Substitutions in a helical minibinder against Aflv_2116

The binder covers a surface of the UPF0738 protein Aflv_2116, from Anoxybacillus flavithermus, where strands rich in hydrophobic side chains meet polar loops and helical segments bearing asparagine and tyrosine.

Target sequence: MKCGKIKADIMDDGGTNMKIYVHTAEKKENGWYFLCEASLQGLQAKRHMLVDSDACAFAYILEAADAFVYVIMPKEVWGAIKEALRTNEPVFLVGNDATIELEGIHEEVAYLIENIAGNANYGEEMEQAVTAFFE

The starting design is a minibinder of 81 residues: GRKELEQRLKDLRQTRKDTKQAIKDLKKYIEKKFGAAHAAGLLNAAGDAERKAAKKTALELEIAYQRILDMLNDTFKALAQ

Computed backbone of the complex, before any changes:
């Protein structure tokens, strides 16, 4: 089943492309490490998540000095998210030059999963994917 | 009762539409007012702060939009039984 292509919730952010995509999740001794190809200097975790329905993904919010940044967690890393929820292990975002703990991710993603399940307003494809994977 | 839930659903649908439009309008406003100056590195500290505050408002509207989706579902389920 495919997610929709139109992102009505998170579009271009005022003419800058402020999305970071996680492409790999690795289990380490002390938690999960989500890898991306971006500079993380000066970014601060904001303990909040949104849905990117067009990408069939969760988005974790970081704050920069002059903007906000959306860390996109597509289906490819949902297995790691599910395990992190089960074990309550921390999740870290690893970029080119820093590592940031995604504080609050367990509470935030659990809330999103609960509210997306059975809710067609998030889009049939996103709702069905979340229900199938996390239920 | 049922009439109250039906009115709430109607109001929530309108609020969803209005919130989505407000997000679009605010993003256009941010680009129109600050985009060229920001890209050129010409905003002073006050301009940068004003731009960031507007971006924060846009983020808060995105958060509210998702809560409206949750409230719509709750209201719809209540109407179903």
């Amino acid at each position: 089943m495919k997610c929709g292509k139109i992102k009505a919730d998170i579009m271009d952010d005022g003419g800058t492309n402020m999305k970071i995509y996680v492409h790999t999740a690795e289990k380490k001794e002390n938690g999960w490490y989500f890898l991306c190809e971006a500079s993380l200097q000066g970014l601060q975790a904001k303990r909040h998540m949104l849905v990117d329905s067009d990408a069939c993904a969760f988005a974790y919010i970081l704050e920069a000095a002059d903007a906000f940044v959306y860390v996109i967690m597509p289906k490819e890393v949902w297995g790691a998210i599910k395990e992190a929820l089960r074990t309550n292990e921390p999740v870290f975002l690893v970029g080119n030059d820093a590592t940031i703990e995604l504080e609050g991710i367990h509470e935030e993603v659990a809330y999103l999963i609960e509210n997306i399940a059975g809710n067609a307003n998030y889009g049939e494809e996103m709702e069905q994917a979340v229900t199938a994977f996390f239920e | 009762g049922r009439k109250e839930l039906e009115q709430r659903l109607k109001d929530l649908r309108q609020t969803r539409k209005d919130t989505k439009q407000a997000i679009k309008d605010l993003k256009k406003y941010i680009e129109k007012k600050f985009g060229a100056a920001h890209a050129a590195g010409l905003l002073n500290a006050a301009g940068d702060a004003e731009r960031k505050a507007a971006k924060k408002t846009a983020l808060e509207l995105e958060i509210a939009y998702q809560r409206i989706l949750d409230m719509l579902n709750d209201t719809f389920k209540a109407l179903a039984q």

The structures are computed, and every gain or loss in binding is a prediction, not a measurement.

Most of the starting interface lies along the binder's second helix. At one end, its K52 forms a salt bridge with target E63. In the middle, binder L59 lies against target I61 and F68, and binder I63 against target H48 and L50. Farther along, binder Q66, L69 and D70 gather around target Y122. Each design below makes one substitution in the baseline, meaning the best design so far, and is compared with it.

1. N to H at position 73, in the second helix, scores below the starting design. Histidine rests against target N119 as asparagine does, but the neighboring binder L72 loses contact with target N121. The larger ring may fit this polar loop less comfortably than a compact amide.

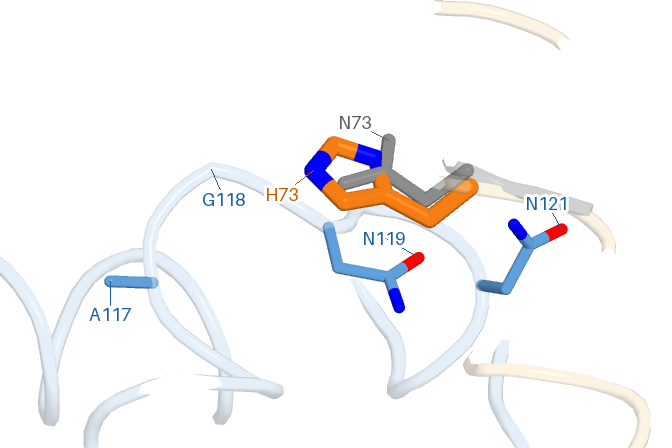
N to H at position 73, with the old side chain in gray, the new in orange, and target A117, G118, N119 and N121 in blue. Only one of the repeated predictions is pictured each time, with dashes for its possible hydrogen bonds; the text counts only contacts that most of the models share.

2. N to A at position 73 is predicted to be severely damaging. Alanine removes the amide that lies against target N119, and the binder can no longer be placed reliably. Taken with the histidine result, this suggests that both the size and the polarity of asparagine suit the site.

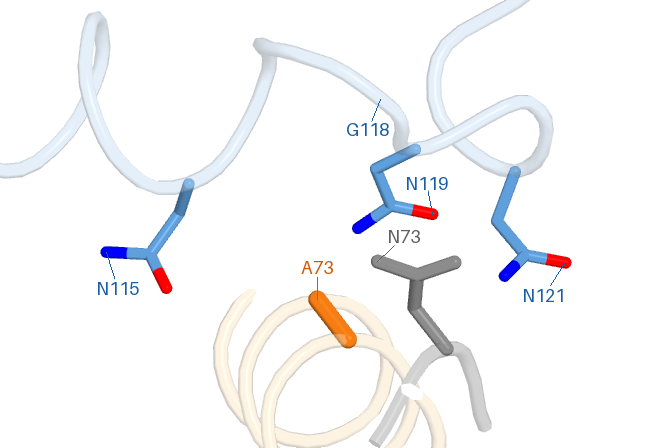
N to A at position 73, shown with target N115, G118, N119 and N121.

3. For L to E at position 42, the predicted effect is negative. Neither residue makes a stable target contact from this binder loop. Elsewhere, binder K55 and Q66 reach target T16 and A8, while binder R16 loses its hydrogen bond to target N121. Any effect of the new charge is presumably indirect.

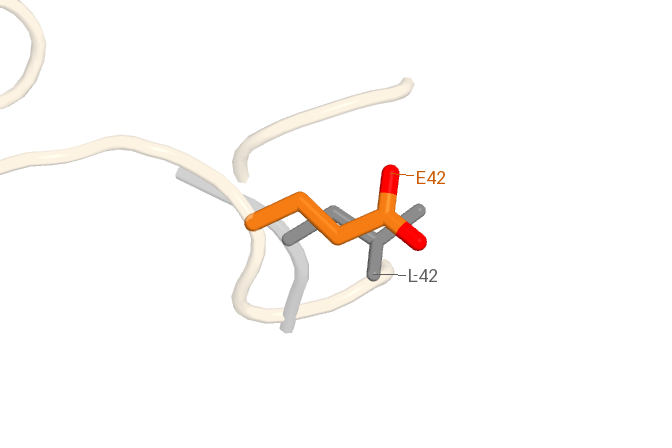
L to E at position 42, with no target residue near enough to draw.

4. Y to H at position 65 is predicted to be tolerated, without displacing the baseline. Tyrosine only grazes target D9 from the second helix, and histidine has no lasting partner. Among other adjustments, binder E62 gains a hydrogen bond to target N17, and binder Q66 stops packing against target V51. The tyrosine ring appears to contribute little.

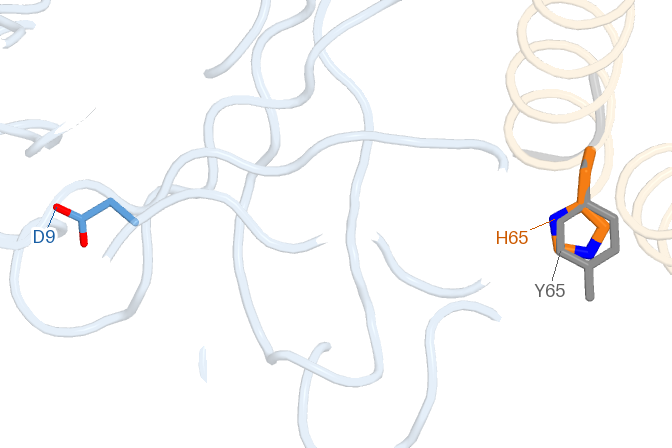
Y to H at position 65, shown with target D9.

5. D to K at position 48 scores slightly above the baseline and is carried forward. Neither side chain holds a steady target contact here, so contacts do not explain the gain. One possibility is that a positive charge on this part of the second helix better suits the target's acidic loops.

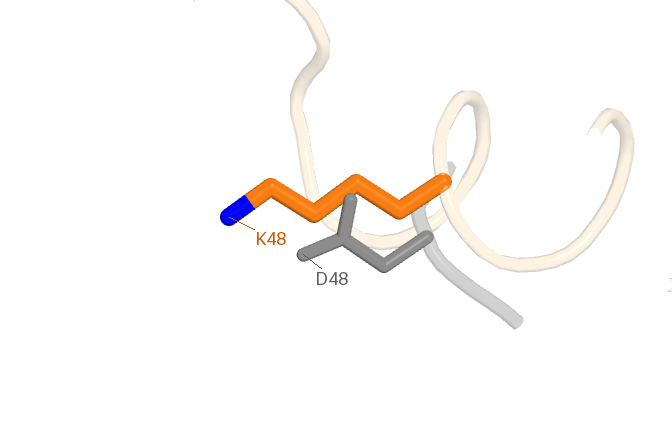
D to K at position 48, with no target residue within drawing distance.

6. R to Q at position 51 has a neutral predicted effect and is not kept. Arginine hydrogen-bonds to the backbone of target D66, whereas the shorter glutamine finds no regular partner. The binder shifts, its K55 now bonds to that backbone, and its K27 forms a salt bridge with target D13. These gains may offset the loss, along with lost contacts to target Y70 and Y111.

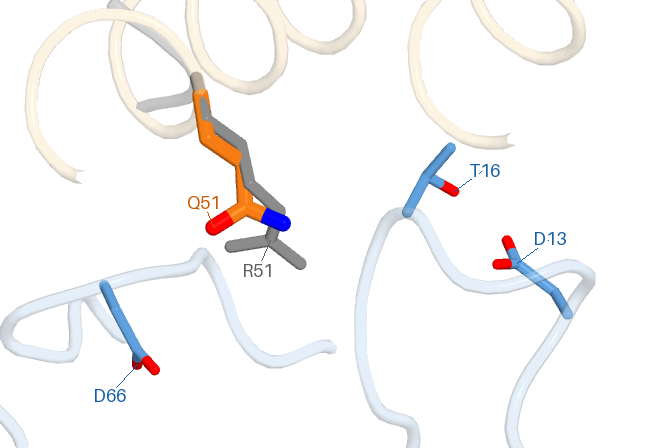
R to Q at position 51, shown with target D13, T16 and D66.

7. L to Y at position 69 is predicted to be damaging. Both residues lie against target N121 and Y122 and bond through their backbone to target N119. With tyrosine, however, binder I63 and L72 lose their packing with target H48 and N121, while binder K20 gains contacts near the target's N-terminus. The bulkier ring may disturb the seating of the second helix.

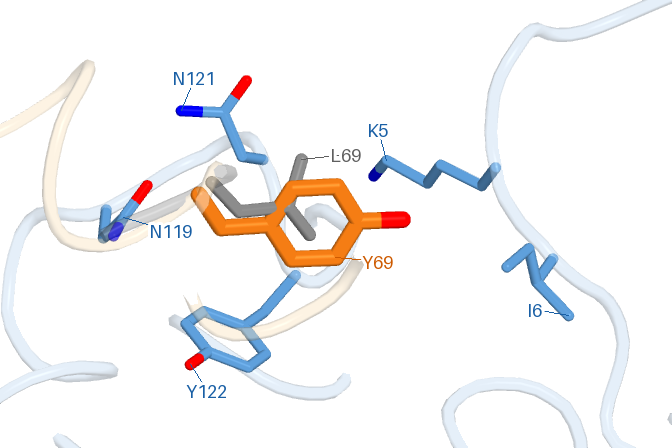
L to Y at position 69, among target K5, I6, N119, N121 and Y122.

8. I to N at position 63 scores below the baseline. Isoleucine covers target H48 and L50 in the middle of the interface. With asparagine the binder adopts a different pose, in which the new residue hydrogen-bonds to the backbone of target C3 and touches G4. A polar amide is probably a poor partner for the original, partly hydrophobic patch.

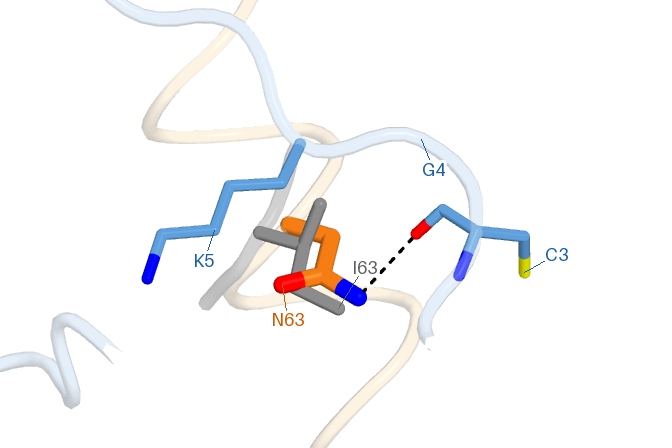
I to N at position 63, with the old binder laid onto the new pose beside target C3, G4 and K5.

9. The predicted effect of R to F at position 67 is strongly negative. Arginine only brushes target Y111, yet phenylalanine leaves the binder without a dependable modelled position. So light a contact does not account for so large a loss. This spot on the second helix may need a charged or flexible side chain.

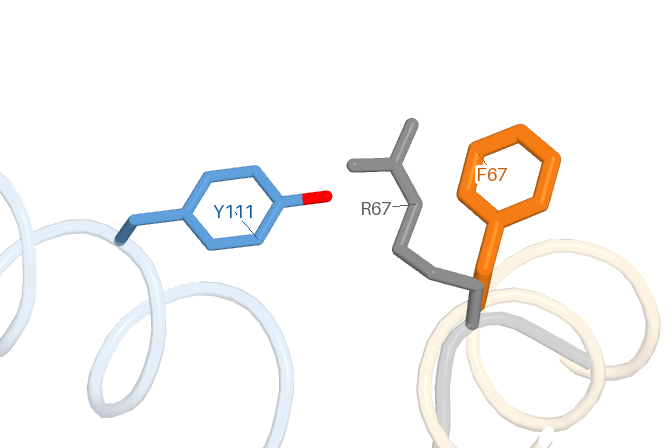
R to F at position 67, shown with target Y111.

10. F to Q at position 76 is predicted to be advantageous, and it joins K48 in the baseline. Phenylalanine, near the end of the second helix, has no consistent target contact, whereas glutamine hydrogen-bonds to target N121. Trading an unused hydrophobic ring for an amide with a partner plausibly outweighs the lost hydrogen bond between binder D70 and target Y111.

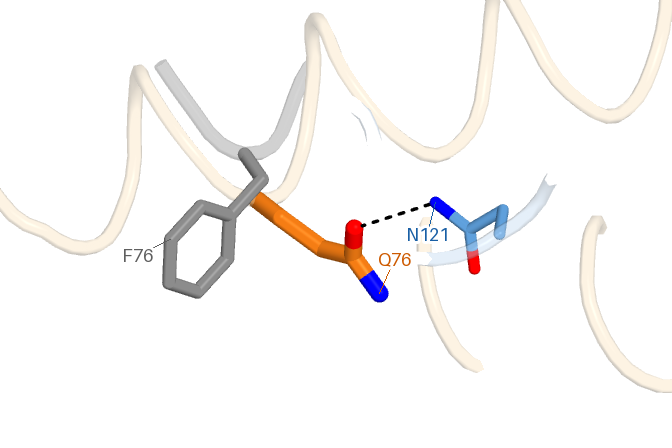
F to Q at position 76, shown with target N121.

11. K to N at position 55 scores about level with the baseline, so lysine stays. Lysine bonds to the backbone of target T16 and lies against target A67. Asparagine instead bonds to target G15 and N17 and packs with T16 and N17. Other binder residues also engage this loop, but binder Q66 loses its backbone bond to target Y122. New hydrogen bonds need not help, perhaps because they replace bonds to water.

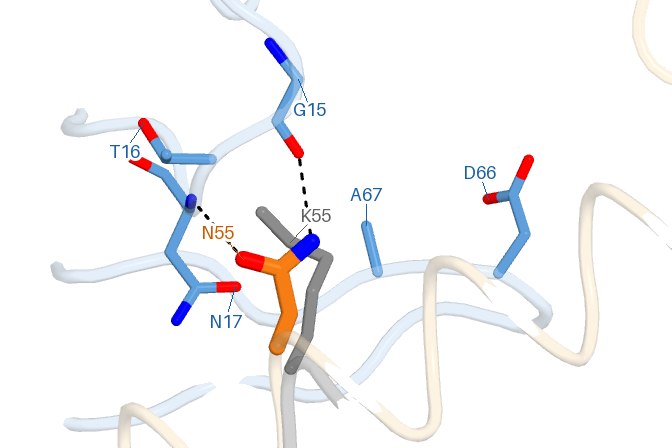
K to N at position 55, beside target G15, T16, N17, D66 and A67.

12. K to E at position 28 is predicted to be tolerated and is not retained. Neither residue steadily engages the target from the first helix, which probably explains why reversing the charge matters little, although binder Q66 ceases to pack against target Y122.

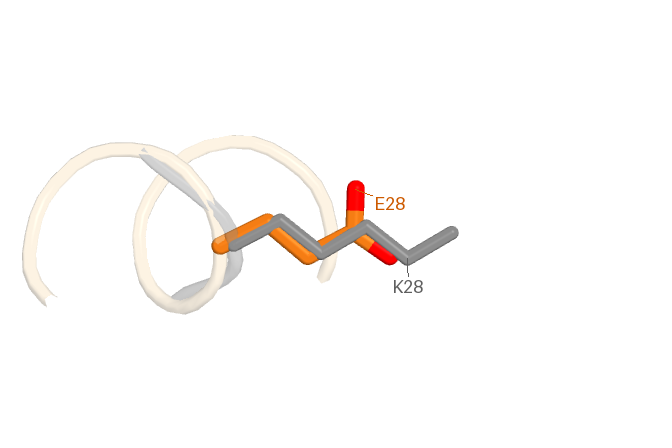
K to E at position 28, with no target residue close enough to appear.

13. For R to Q at position 16, the predicted effect is neutral and the baseline stands. Arginine reaches from the first helix to hydrogen-bond with target N121, while glutamine merely skims target K7. Binder R13 takes up a bond to N121, suggesting that an arginine one turn away can stand in.

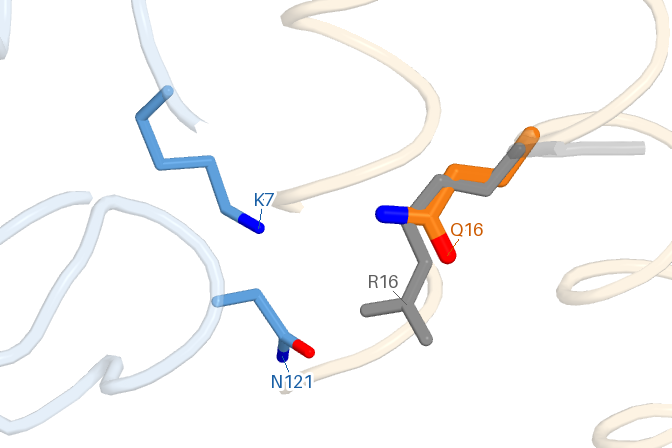
R to Q at position 16, shown with target K7 and N121.

14. E to Q at position 31 scores about the same as the baseline and is set aside. Glutamate touches target G14, and glutamine, whose amide can donate a hydrogen bond, bonds to its backbone. Nearby binder K27 and I30 gain contacts, including a salt bridge from K27 to target D9, but binder E62 loses its bond to target Y70. The changes may cancel.

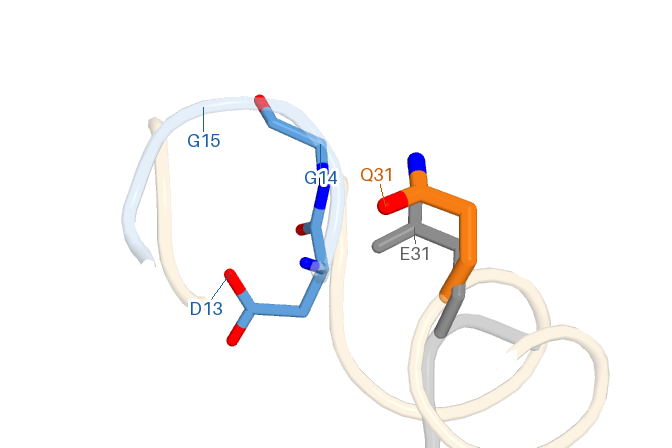
E to Q at position 31, beside target D13, G14 and G15.

15. K to F at position 56 has a negative predicted effect. Both side chains lie against target F68, so the aromatic ring adds no new partner. Binder R51 gains bonds to target D12 and G14, but binder I63 leaves target L50 and binder Q66 loses its backbone bond to target Y122. The flexible lysine chain may cover F68 with less disturbance along the helix.

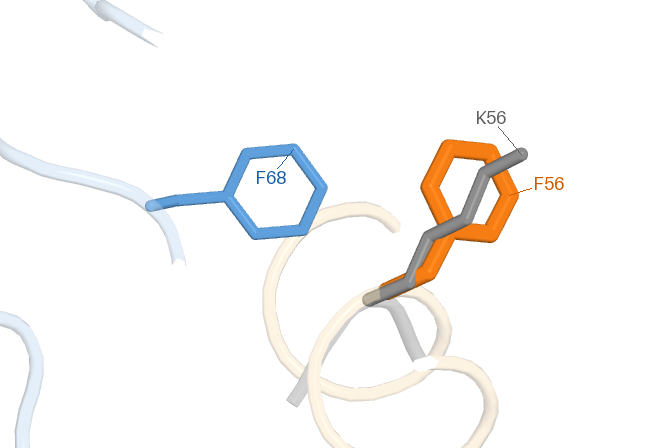
K to F at position 56, shown with target F68.

16. K to I at position 55 is predicted to be tolerated, leaving the baseline unchanged. Isoleucine keeps the contact with target A67 and replaces the hydrogen bond to target T16 with packing. Binder R51 engages target G15, while binder E62 loses its bond to target Y70. Hydrophobic character alone seems to bring no gain here.

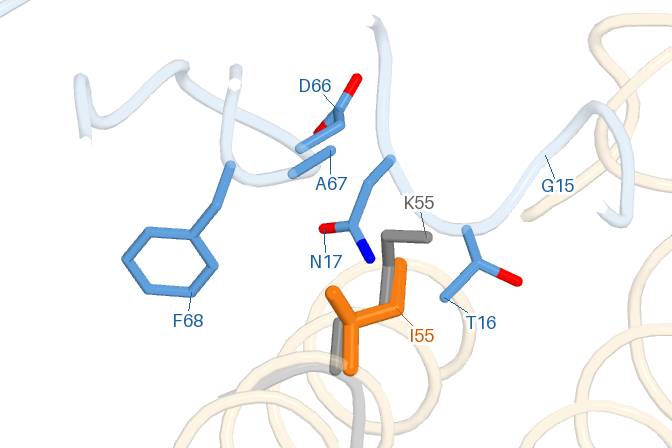
K to I at position 55, among target T16, N17, D66, A67 and F68.

17. L to Q at position 69 scores on a par with the baseline, and leucine remains. Glutamine preserves the contacts with target N119, N121 and Y122 and adds a hydrogen bond to the N121 backbone, although binder I63 loses touch with target L50. Read alongside tyrosine, this suggests that moderate size matters more here than polarity.

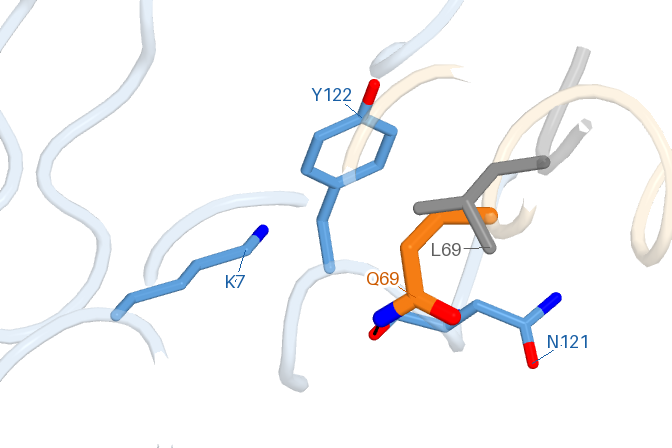
L to Q at position 69, beside target K7, N121 and Y122.

18. K to L at position 55 scores above the baseline and is carried forward. Leucine gives up the hydrogen bond to target T16 but packs against both target A67 and F68. Binder I30, K52 and E62 also gain packing with target T16, F68 and Y70, respectively. Since lysine, asparagine and isoleucine do not pack against F68 from this position, the shape of leucine, branching farther from the backbone than isoleucine, is a plausible cause.

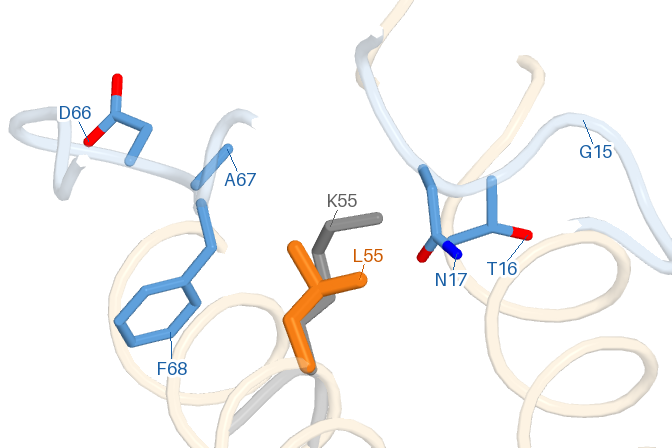
K to L at position 55, among target T16, N17, D66, A67 and F68.

The best design overall is design 18, which combines D to K at position 48, K to L at position 55 and F to Q at position 76. It scores far above the starting design, and its interface is predicted with confidence.

Its sequence is: GRKELEQRLKDLRQTRKDTKQAIKDLKKYIEKKFGAAHAAGLLNAAGKAERKAALKTALELEIAYQRILDMLNDTQKALAQ

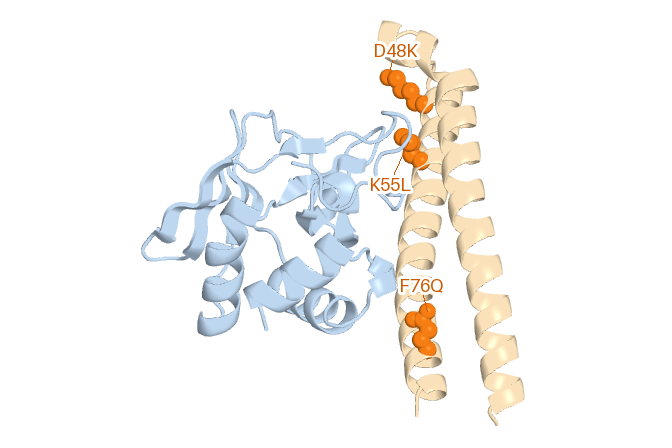
The whole final complex, with the target in pale blue, the binder in pale orange and the side chains that differ from the start as orange spheres.

Against this target, the predictions favor a long helix with a hydrophobic middle and polar ends. In the middle, binder L55, L59 and I63, helped by K56, cover target F68, Y70, I61 and L50. Leucine is preferred at position 55 even over isoleucine. At one end, binder K52 pairs with target E63, and binder K48 and R51 both meet target D66 in the final complex. At the other, binder Q66, L69 and D70 surround target Y122, while the amides of binder N73 and Q76 meet target N119 and N121. Position 69 accepts a medium-sized side chain, either leucine or glutamine.

The predictions disfavor phenylalanine at binder positions 56 and 67, tyrosine at 69, asparagine at 63, histidine or alanine at 73, and glutamate at loop position 42. The tested positions in the first helix are more forgiving. Extra contacts with the target's N-terminal region do not reliably improve predicted binding, so the priority they suggest is to keep the second helix seated along its length.